Substitutions in a minibinder against a DUF2283 protein

A proline, its side chain closed into a ring with the backbone, sits beside a phenylalanine in a loop of the target, a bacterial DUF2283 domain-containing protein. The site extends from this loop to a strand near the target's N-terminus and a loop near its C-terminus.

Target sequence: MKVVKMFYDQEGDILEVRFAAGKEGKRTGIGLNEDVTLFCDCDYSEIQGLTILAYSKLVALPPQSLSELEEAPCEVKEKVRKLLQGERLQPFLSLENDGLRLHDVRVTQLASA

Starting minibinder, 86 residues: SLPTRRLREANVSLERALRIPGLSLDDPDRGVEIAGARAWYSRREAVFIVRPPPGTTLSEALAIAARLLRRYGLDLRDFDLEIIEN

A model of the two together, with the target as the first chain:
């Protein structure tokens, strides 16, 4: 199975999540936008982490654009799209689908009352 | 300074954990049980730890932890949190 570590810096309003890595090696960072960064293996096959700046603000806002991911090569965008649909990210990020692929991401409030 | 801030944060985290009756400190075998999950607090790491039952998804484990914390006026963001495998 896996270990998940979550850190929330209340003064900085930063959520950081780390997943146990099945693959060895250095992880790479993928900016979705200026506030949301994913971390994965070098082949973009396994999510290993997530950092969300301004977390409480983003939870209260409409879905956020993937402005930085849109600048990435097409191959990288396709692989990251698959990562975003994976189970590991479900508690934290939700892709908004309006009939088009990979439009926006909604930052999910951690389990509410 | 940074060391003073870290000590203060760890002290606040521990004070929050002590509001949960029966939550063991540094003893995973004597933690609180809720919905088949076991929860305890590590003083050494200043982390709230949850071990869900086998087959529990991450979303379910987070919901279980949140339910326990909410009972005592707390939520997931009040702690550094660790979900470990069974």

All structures and effects on binding here are computed rather than measured, and may be mistaken. In the starting model, the binder's strand 4 pairs with the target strand at Val4 and Met6, while its helix 2 lies against target Pro91 and Phe92. Each mutant is made from, and compared with, the parent, meaning the best design so far. Only a favorable mutant replaces the parent. Residues belong to the binder unless identified as the target's.

Problem 1. What does the charge reversal R70E do in helix 2? Solution. It is computed to be neutral, and the parent stays. Arg70 hydrogen-bonds to the backbone of target Ser112, whereas Glu70 has no lasting partner. Glu82 also leaves target Val3, and Glu85 loses a hydrogen bond to the backbone of target Lys2. These contacts appear dispensable.

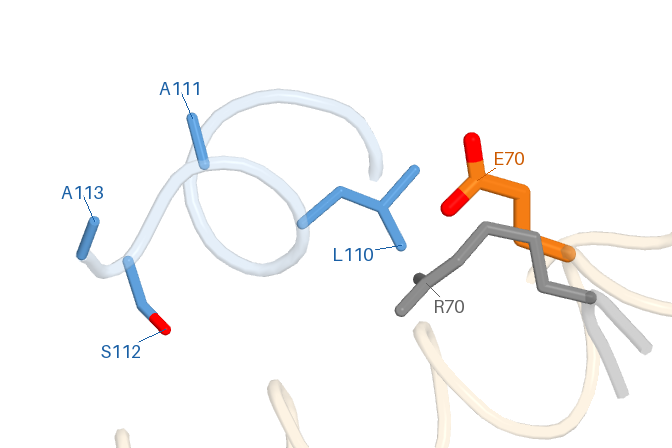
R70E near target Leu110, Ala111, Ser112 and Ala113, with the old side chain gray, the new one orange and the target's residues blue. Dashes in these pictures mark polar contacts in a single prediction; only those that persist from model to model count as bonds in the text.

Problem 2. How does A65L, also in helix 2, fare? Solution. The substitution is computed to be favorable and is carried forward. Neither alanine nor leucine here stays in contact with the target. Farther away, Glu85 gains packing against target Val4 and loses a hydrogen bond to the backbone of target Lys2. Leucine may improve the binder's own packing, but the contacts do not settle the cause.

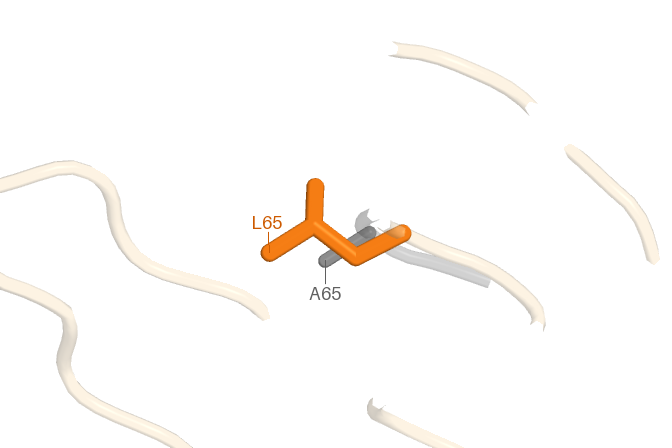
A65L, with no target residue near enough to be drawn.

Problem 3. What follows from A66M, one position along? Solution. This mutant is computed to be strongly unfavorable. Ala66 grazes target Ala111, while Met66 lies against target Arg106. Leu76 moves from target Leu110 to target Val105, and Asp75 and Arg77 both approach target Arg106, the latter bringing like charges together. The longer side chain seems to disturb how the target's C-terminal region fits.

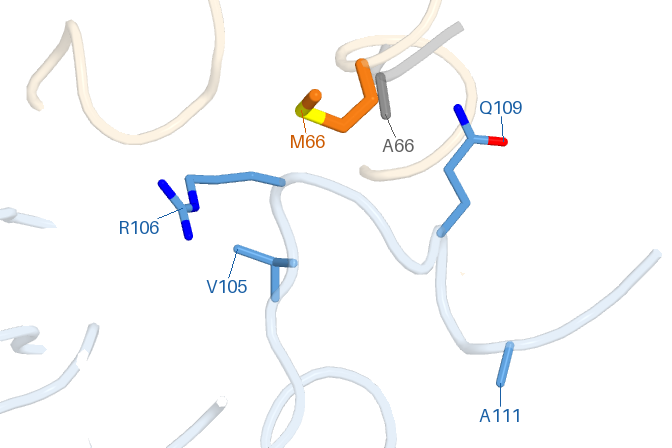
A66M with target Val105, Arg106, Gln109 and Ala111.

Problem 4. What is the joint effect of R16K in helix 1, S59G in helix 2 and L81M in strand 4? Solution. Together they are computed to be neutral, so none is kept. Lys16 brushes target Gln10 as arginine does. Gly59 retains serine's faint contact with target Pro91, though not with target Gln90. Met81 keeps the backbone hydrogen bond to target Met6 but loses leucine's packing there, which suggests that this packing is not essential.

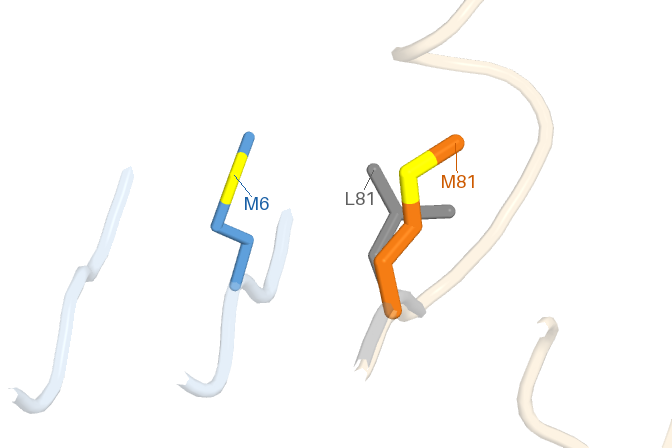
L81M beside target Met6.

Problem 5. What happens when E82Y in strand 4 and E85W in the following loop replace acids with aromatics? Solution. The pair is computed to be favorable and joins the parent. Glu82 rests on target Val3 and Lys5, and Tyr82 on target Lys5 and Phe7. Trp85 preserves glutamate's packing on target Lys2 and Val4 and its backbone bond to the former, and adds target Met1. Ile84 shifts from target Met1 to target Val3. Broad rings plausibly cover this largely nonpolar stretch better, although neither substitution is tested alone.

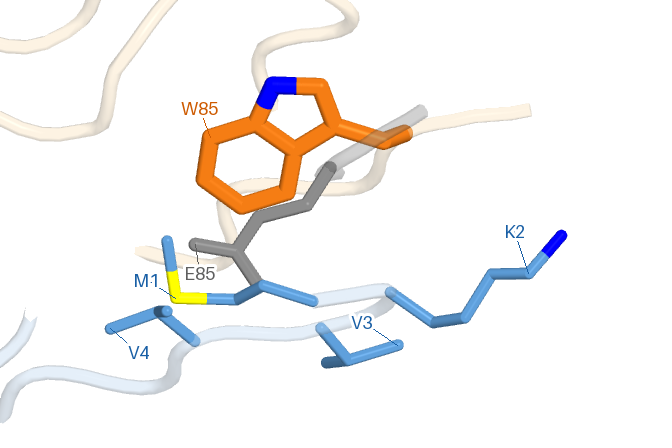
E85W with target Met1, Lys2, Val3 and Val4.

Problem 6. How does the design respond to A66L in helix 2, D80N just before strand 4 and I83Q within it? Solution. The combination is computed to be highly unfavorable. In the parent, Ala66 meets target Ala111, Asp80 rests on target Phe7, and Ile83 pairs with the backbone of target Val4. The mutant cannot be placed reliably. Extra bulk at position 66 would fit the A66M result, but the other substitutions may contribute.

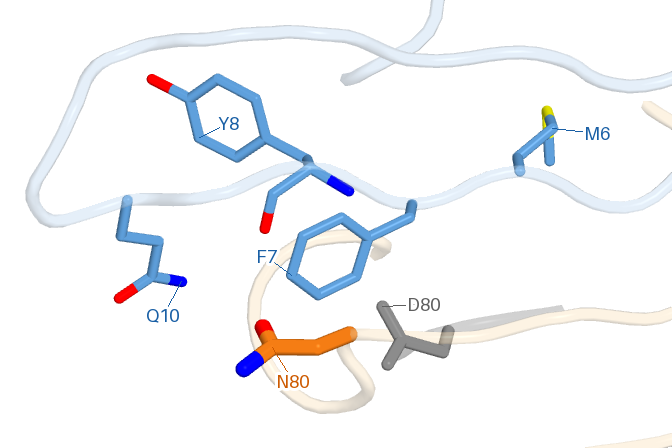
D80N with target Met6, Phe7, Tyr8 and Gln10.

Problem 7. What comes of shortening a helix 1 side chain with R16A? Solution. The effect is computed to be strongly unfavorable. Arg16 only skims target Gln10, and alanine loses that touch. Leu58 gains contact with target Met1, and Glu9 moves away from the like charge of target Glu11. These small changes do not explain so large a penalty.

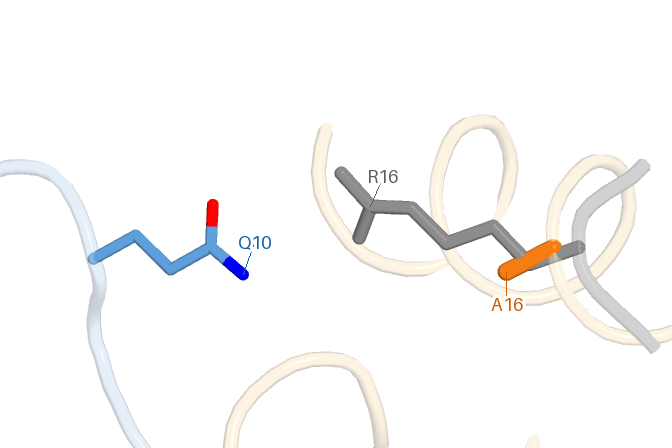
R16A near target Gln10.

Problem 8. Does R8F in helix 1, combined with D80S and L81M, help or hurt? Solution. This set is computed to be very unfavorable. Position 8 has no regular target partner in either form. Asp80's packing on target Phe7 gives way to Ser80's glancing contacts with target Met6, Phe7 and Tyr8. Position 81 loses both its packing and its backbone bond with target Met6. Loosened strand pairing is a likely cause, and since Met81 keeps that bond in mutant 4, methionine alone is unlikely to account for it.

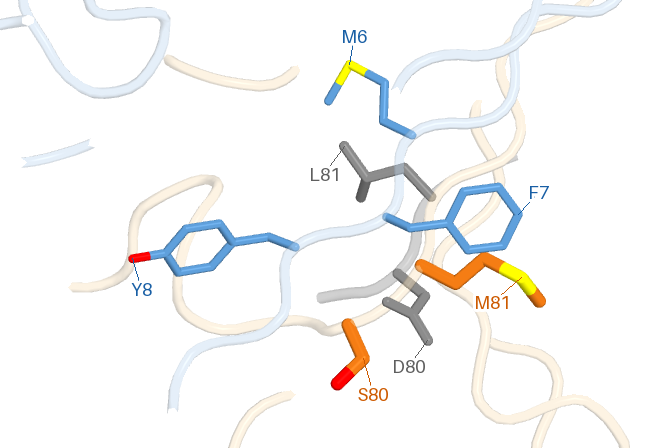
L81M and D80S with target Met6, Phe7 and Tyr8, the old binder laid onto the new pose.

Problem 9. What results from L58E and L62R in helix 2, with R77F in the loop before strand 4? Solution. The mutant is computed to be severely unfavorable. The parent's Leu58 sits against target Val4, Pro91 and Phe92, Leu62 against target Met6 and Pro91, and Arg77 against target Tyr8 and Tyr55. No dependable arrangement emerges for the mutant. Burying charges on the nonpolar patch is probably costly, though the share of each substitution is unknown.

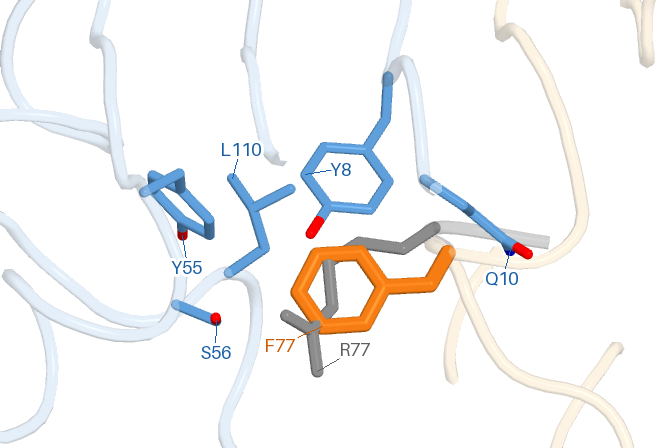
R77F laid onto the earlier design's pose, with target Tyr8, Gln10, Tyr55 and Leu110.

Problem 10. How do L62Y in helix 2, D75E in the loop and I84W in strand 4 perform together? Solution. They are computed to be strongly unfavorable. Leu62 contacts target Met6 and Pro91, Ile84 contacts target Val3, and Asp75 has no steady partner. The mutant's placement is uncertain, so crowding by either new ring is only a possibility.

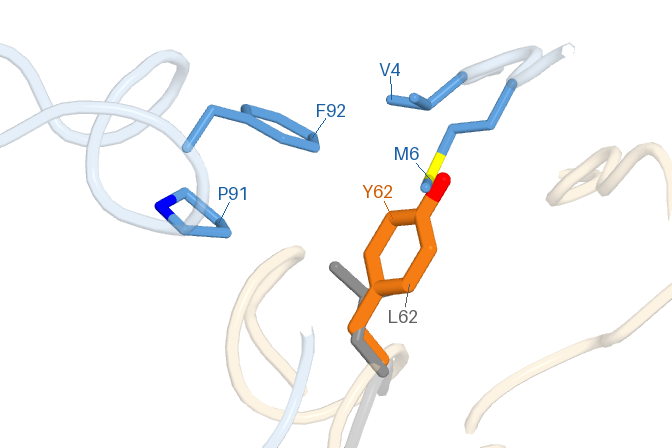
L62Y laid onto the earlier design's pose, with target Val4, Met6, Pro91 and Phe92.

Problem 11. What do the loop substitutions R77Y and D78H do alongside L81I? Solution. The trio is computed to be favorable, giving a new parent. Like arginine, Tyr77 lies against target Tyr8 and Tyr55 and hydrogen-bonds through its backbone to target Gln10. It adds packing on target Gln109 and Leu110, plus hydrogen bonds to target Tyr55 and the backbone of target Leu110. His78, like aspartate, just grazes target Gln10. Ile81 keeps the backbone bond to target Met6 but loses the packing. Tyrosine's ring and hydroxyl offer the likeliest explanation, although no mutant isolates R77Y.

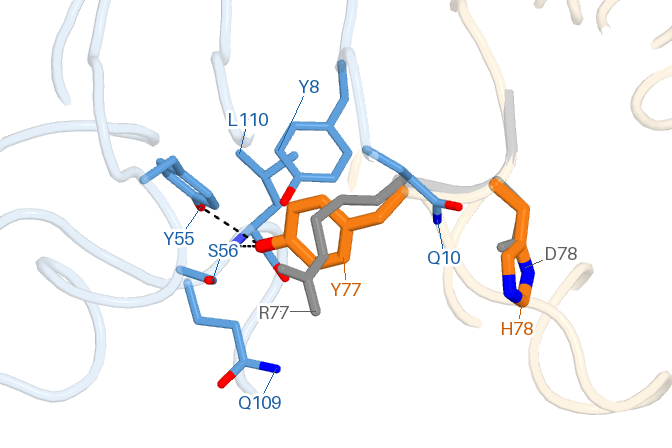
R77Y and D78H with target Tyr8, Gln10, Tyr55, Gln109 and Leu110.

Problem 12. What does a larger nonpolar side chain, L58F, do in helix 2? Solution. It is computed to be highly unfavorable. Phe58 retains leucine's contacts with target Val4, Pro91 and Phe92 and reaches target Met6. Ile81 also gains target Met6, and Ile84 target Met1. Added contacts evidently need not mean a better fit, and the ring may be too large or rigid for this patch.

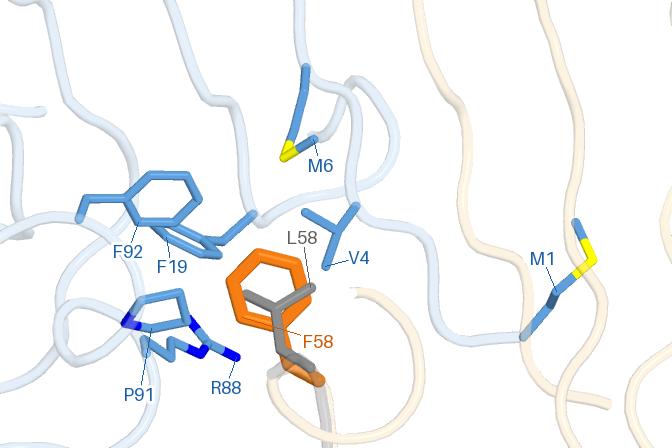
L58F with target Val4, Met6, Phe19, Pro91 and Phe92.

Problem 13. How does the isomer swap L58I fare with A63R in the same helix? Solution. A strongly unfavorable effect is computed. The parent has Leu58 on its nonpolar patch and Ala63 lightly touching target Ala111, while the mutant has no reliable bound geometry. Isoleucine's branching near the backbone, arginine's bulk and charge, or both could be responsible.

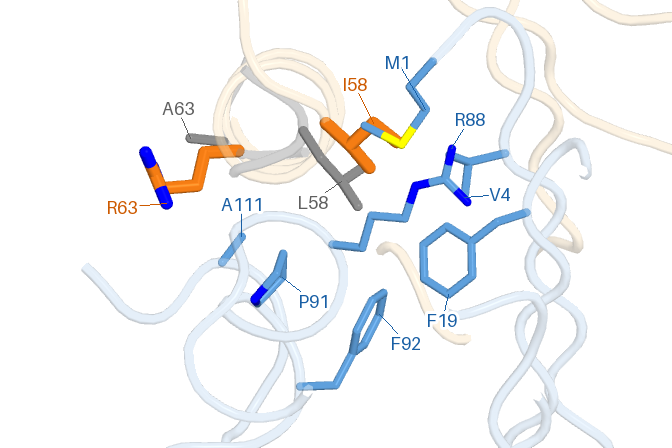
L58I and A63R laid onto the earlier design's pose, with target Val4, Pro91, Phe92 and Ala111.

Problem 14. What does L58E do by itself? Solution. Alone, it is computed to be severely unfavorable. With leucine's cover over target Val4, Pro91 and Phe92 replaced, the binder can no longer be positioned with confidence. A carboxylate would presumably shed water here without finding a polar partner. This substitution could suffice to explain mutant 9, though the parent differs.

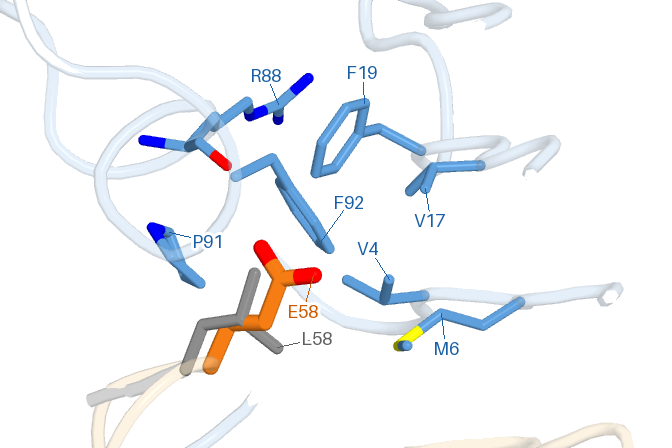
L58E laid onto the earlier design's pose, with target Val4, Phe19, Pro91 and Phe92.

Problem 15. What happens when L58I accompanies D80F and I81T? Solution. The result is computed to be very unfavorable. Ile58 keeps target Val4 and Pro91 but trades target Phe92 for target Phe19 and Arg88. Leu62 picks up target Phe92, and Ile84 target Met1. Phe80 still rests on target Phe7 but lacks aspartate's hydrogen bond to the backbone of target Tyr8, while Thr81 preserves the pairing with target Met6. The altered fit at position 58 and the lost bond are both plausible causes.

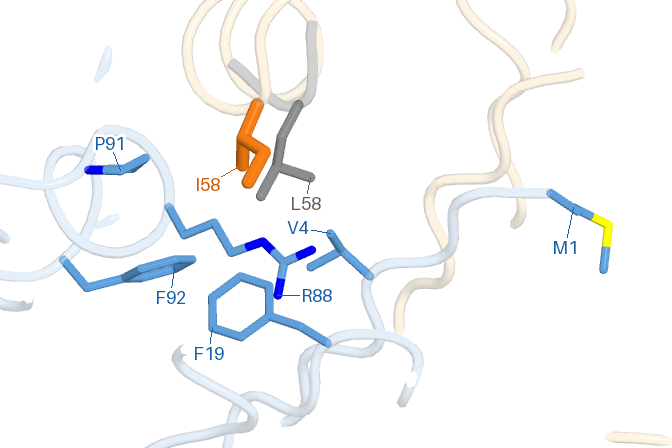
L58I with target Val4, Phe19, Arg88, Pro91 and Phe92.

Problem 16. What is the outcome of L58Y, Y77F and Y82R, spanning helix, loop and strand? Solution. These are computed to be strongly unfavorable. The modelled complex is too uncertain to show new contacts. Tyrosine may crowd Leu58's patch, as suggested for phenylalanine. Phe77 lacks a hydroxyl to offer target Tyr55 and Leu110, and Arg82 removes the ring lying on target Lys5 and Phe7. Any of these could matter.

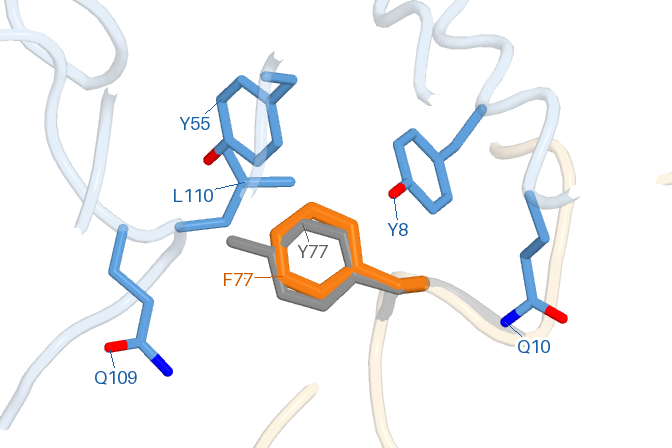
Y77F laid onto the earlier design's pose, with target Tyr8, Tyr55, Gln109 and Leu110.

Problem 17. How does Y82R fare with the loop substitution F79M? Solution. This pair is computed to be highly unfavorable. Tyr82 covers target Lys5 and Phe7, Phe79 makes no sustained target contact, and the mutant finds no convincing placement. Arginine may be repelled by target Lys5, or Phe79 may support the binder's own fold.

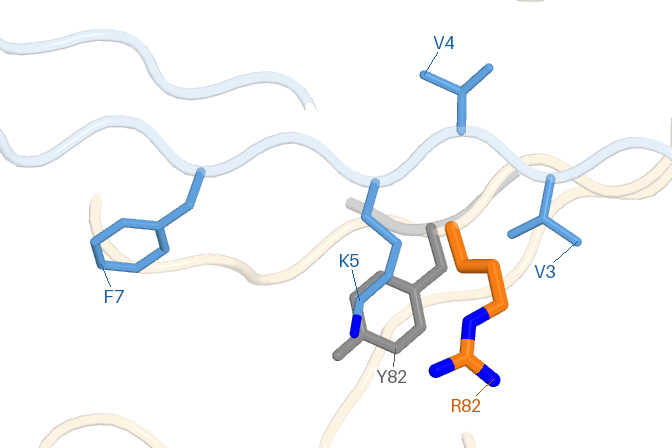
Y82R with target Val3, Val4, Lys5 and Phe7.

Problem 18. What do R16E in helix 1, L76I in the loop and I83T in strand 4 produce? Solution. Their joint effect is computed to be strongly unfavorable. In this parent, Arg16 has no steady target partner, Leu76 meets target Leu110, and Ile83 pairs with the backbone of target Val4. The mutant's position is unresolved. Losing Arg16 echoes mutant 7, and a polar residue at position 83 echoes mutant 6, but the causes cannot be separated.

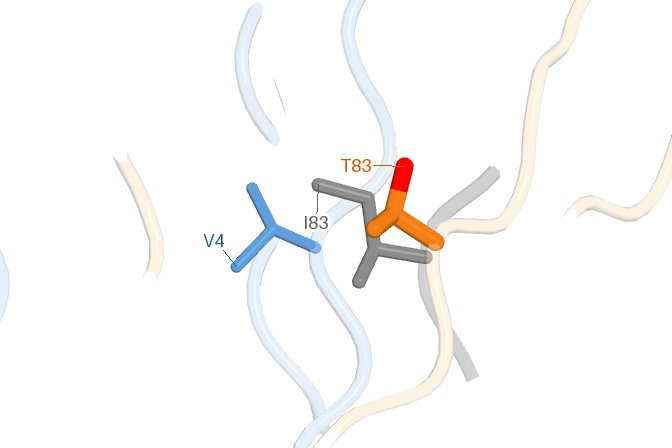
I83T beside target Val4.

The best design is mutant 11, which carries A65L, R77Y, D78H, L81I, E82Y and E85W. It is computed to be far more favorable than the start, and its interface is predicted with confidence.

Final sequence: SLPTRRLREANVSLERALRIPGLSLDDPDRGVEIAGARAWYSRREAVFIVRPPPGTTLSEALAILARLLRRYGLDLYHFDIYIIWN

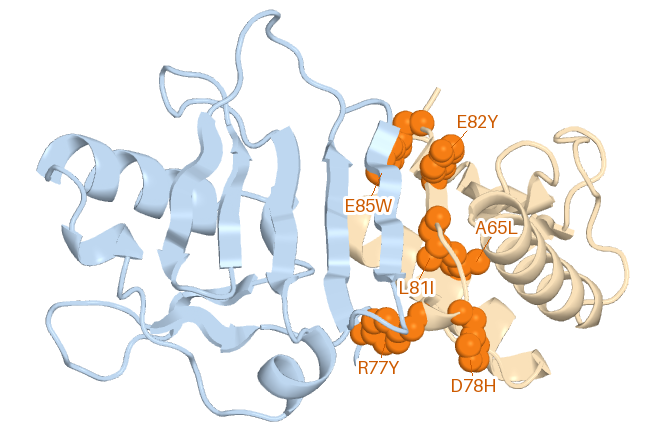
The whole final complex, with the target pale blue, the binder pale orange and the side chains that differ from the start as orange spheres.

The predictions favor a binder that extends the target's strand, with backbone hydrogen bonds from positions 81, 83 and 85 to target Met6, Val4 and Lys2. Along this stretch they favor aromatic Tyr82 and Trp85, tested as a pair, and retain Ile84 against target Val3. In the preceding loop, the favored design places Leu76 on target Leu110, Asp80 by the backbone of target Tyr8, and Tyr77 where it can both pack and hydrogen-bond with target Tyr55 and Leu110.

Over the nonpolar patch around target Pro91, the predictions favor leucine at position 58 and, on less direct evidence, at 62. They also prefer Leu65 and Arg16 to alanine, for reasons the contacts leave open. They argue against an acid or an aromatic ring at 58, bulk at 66, and combinations that loosen the strand pairing or put arginine beside target Lys5.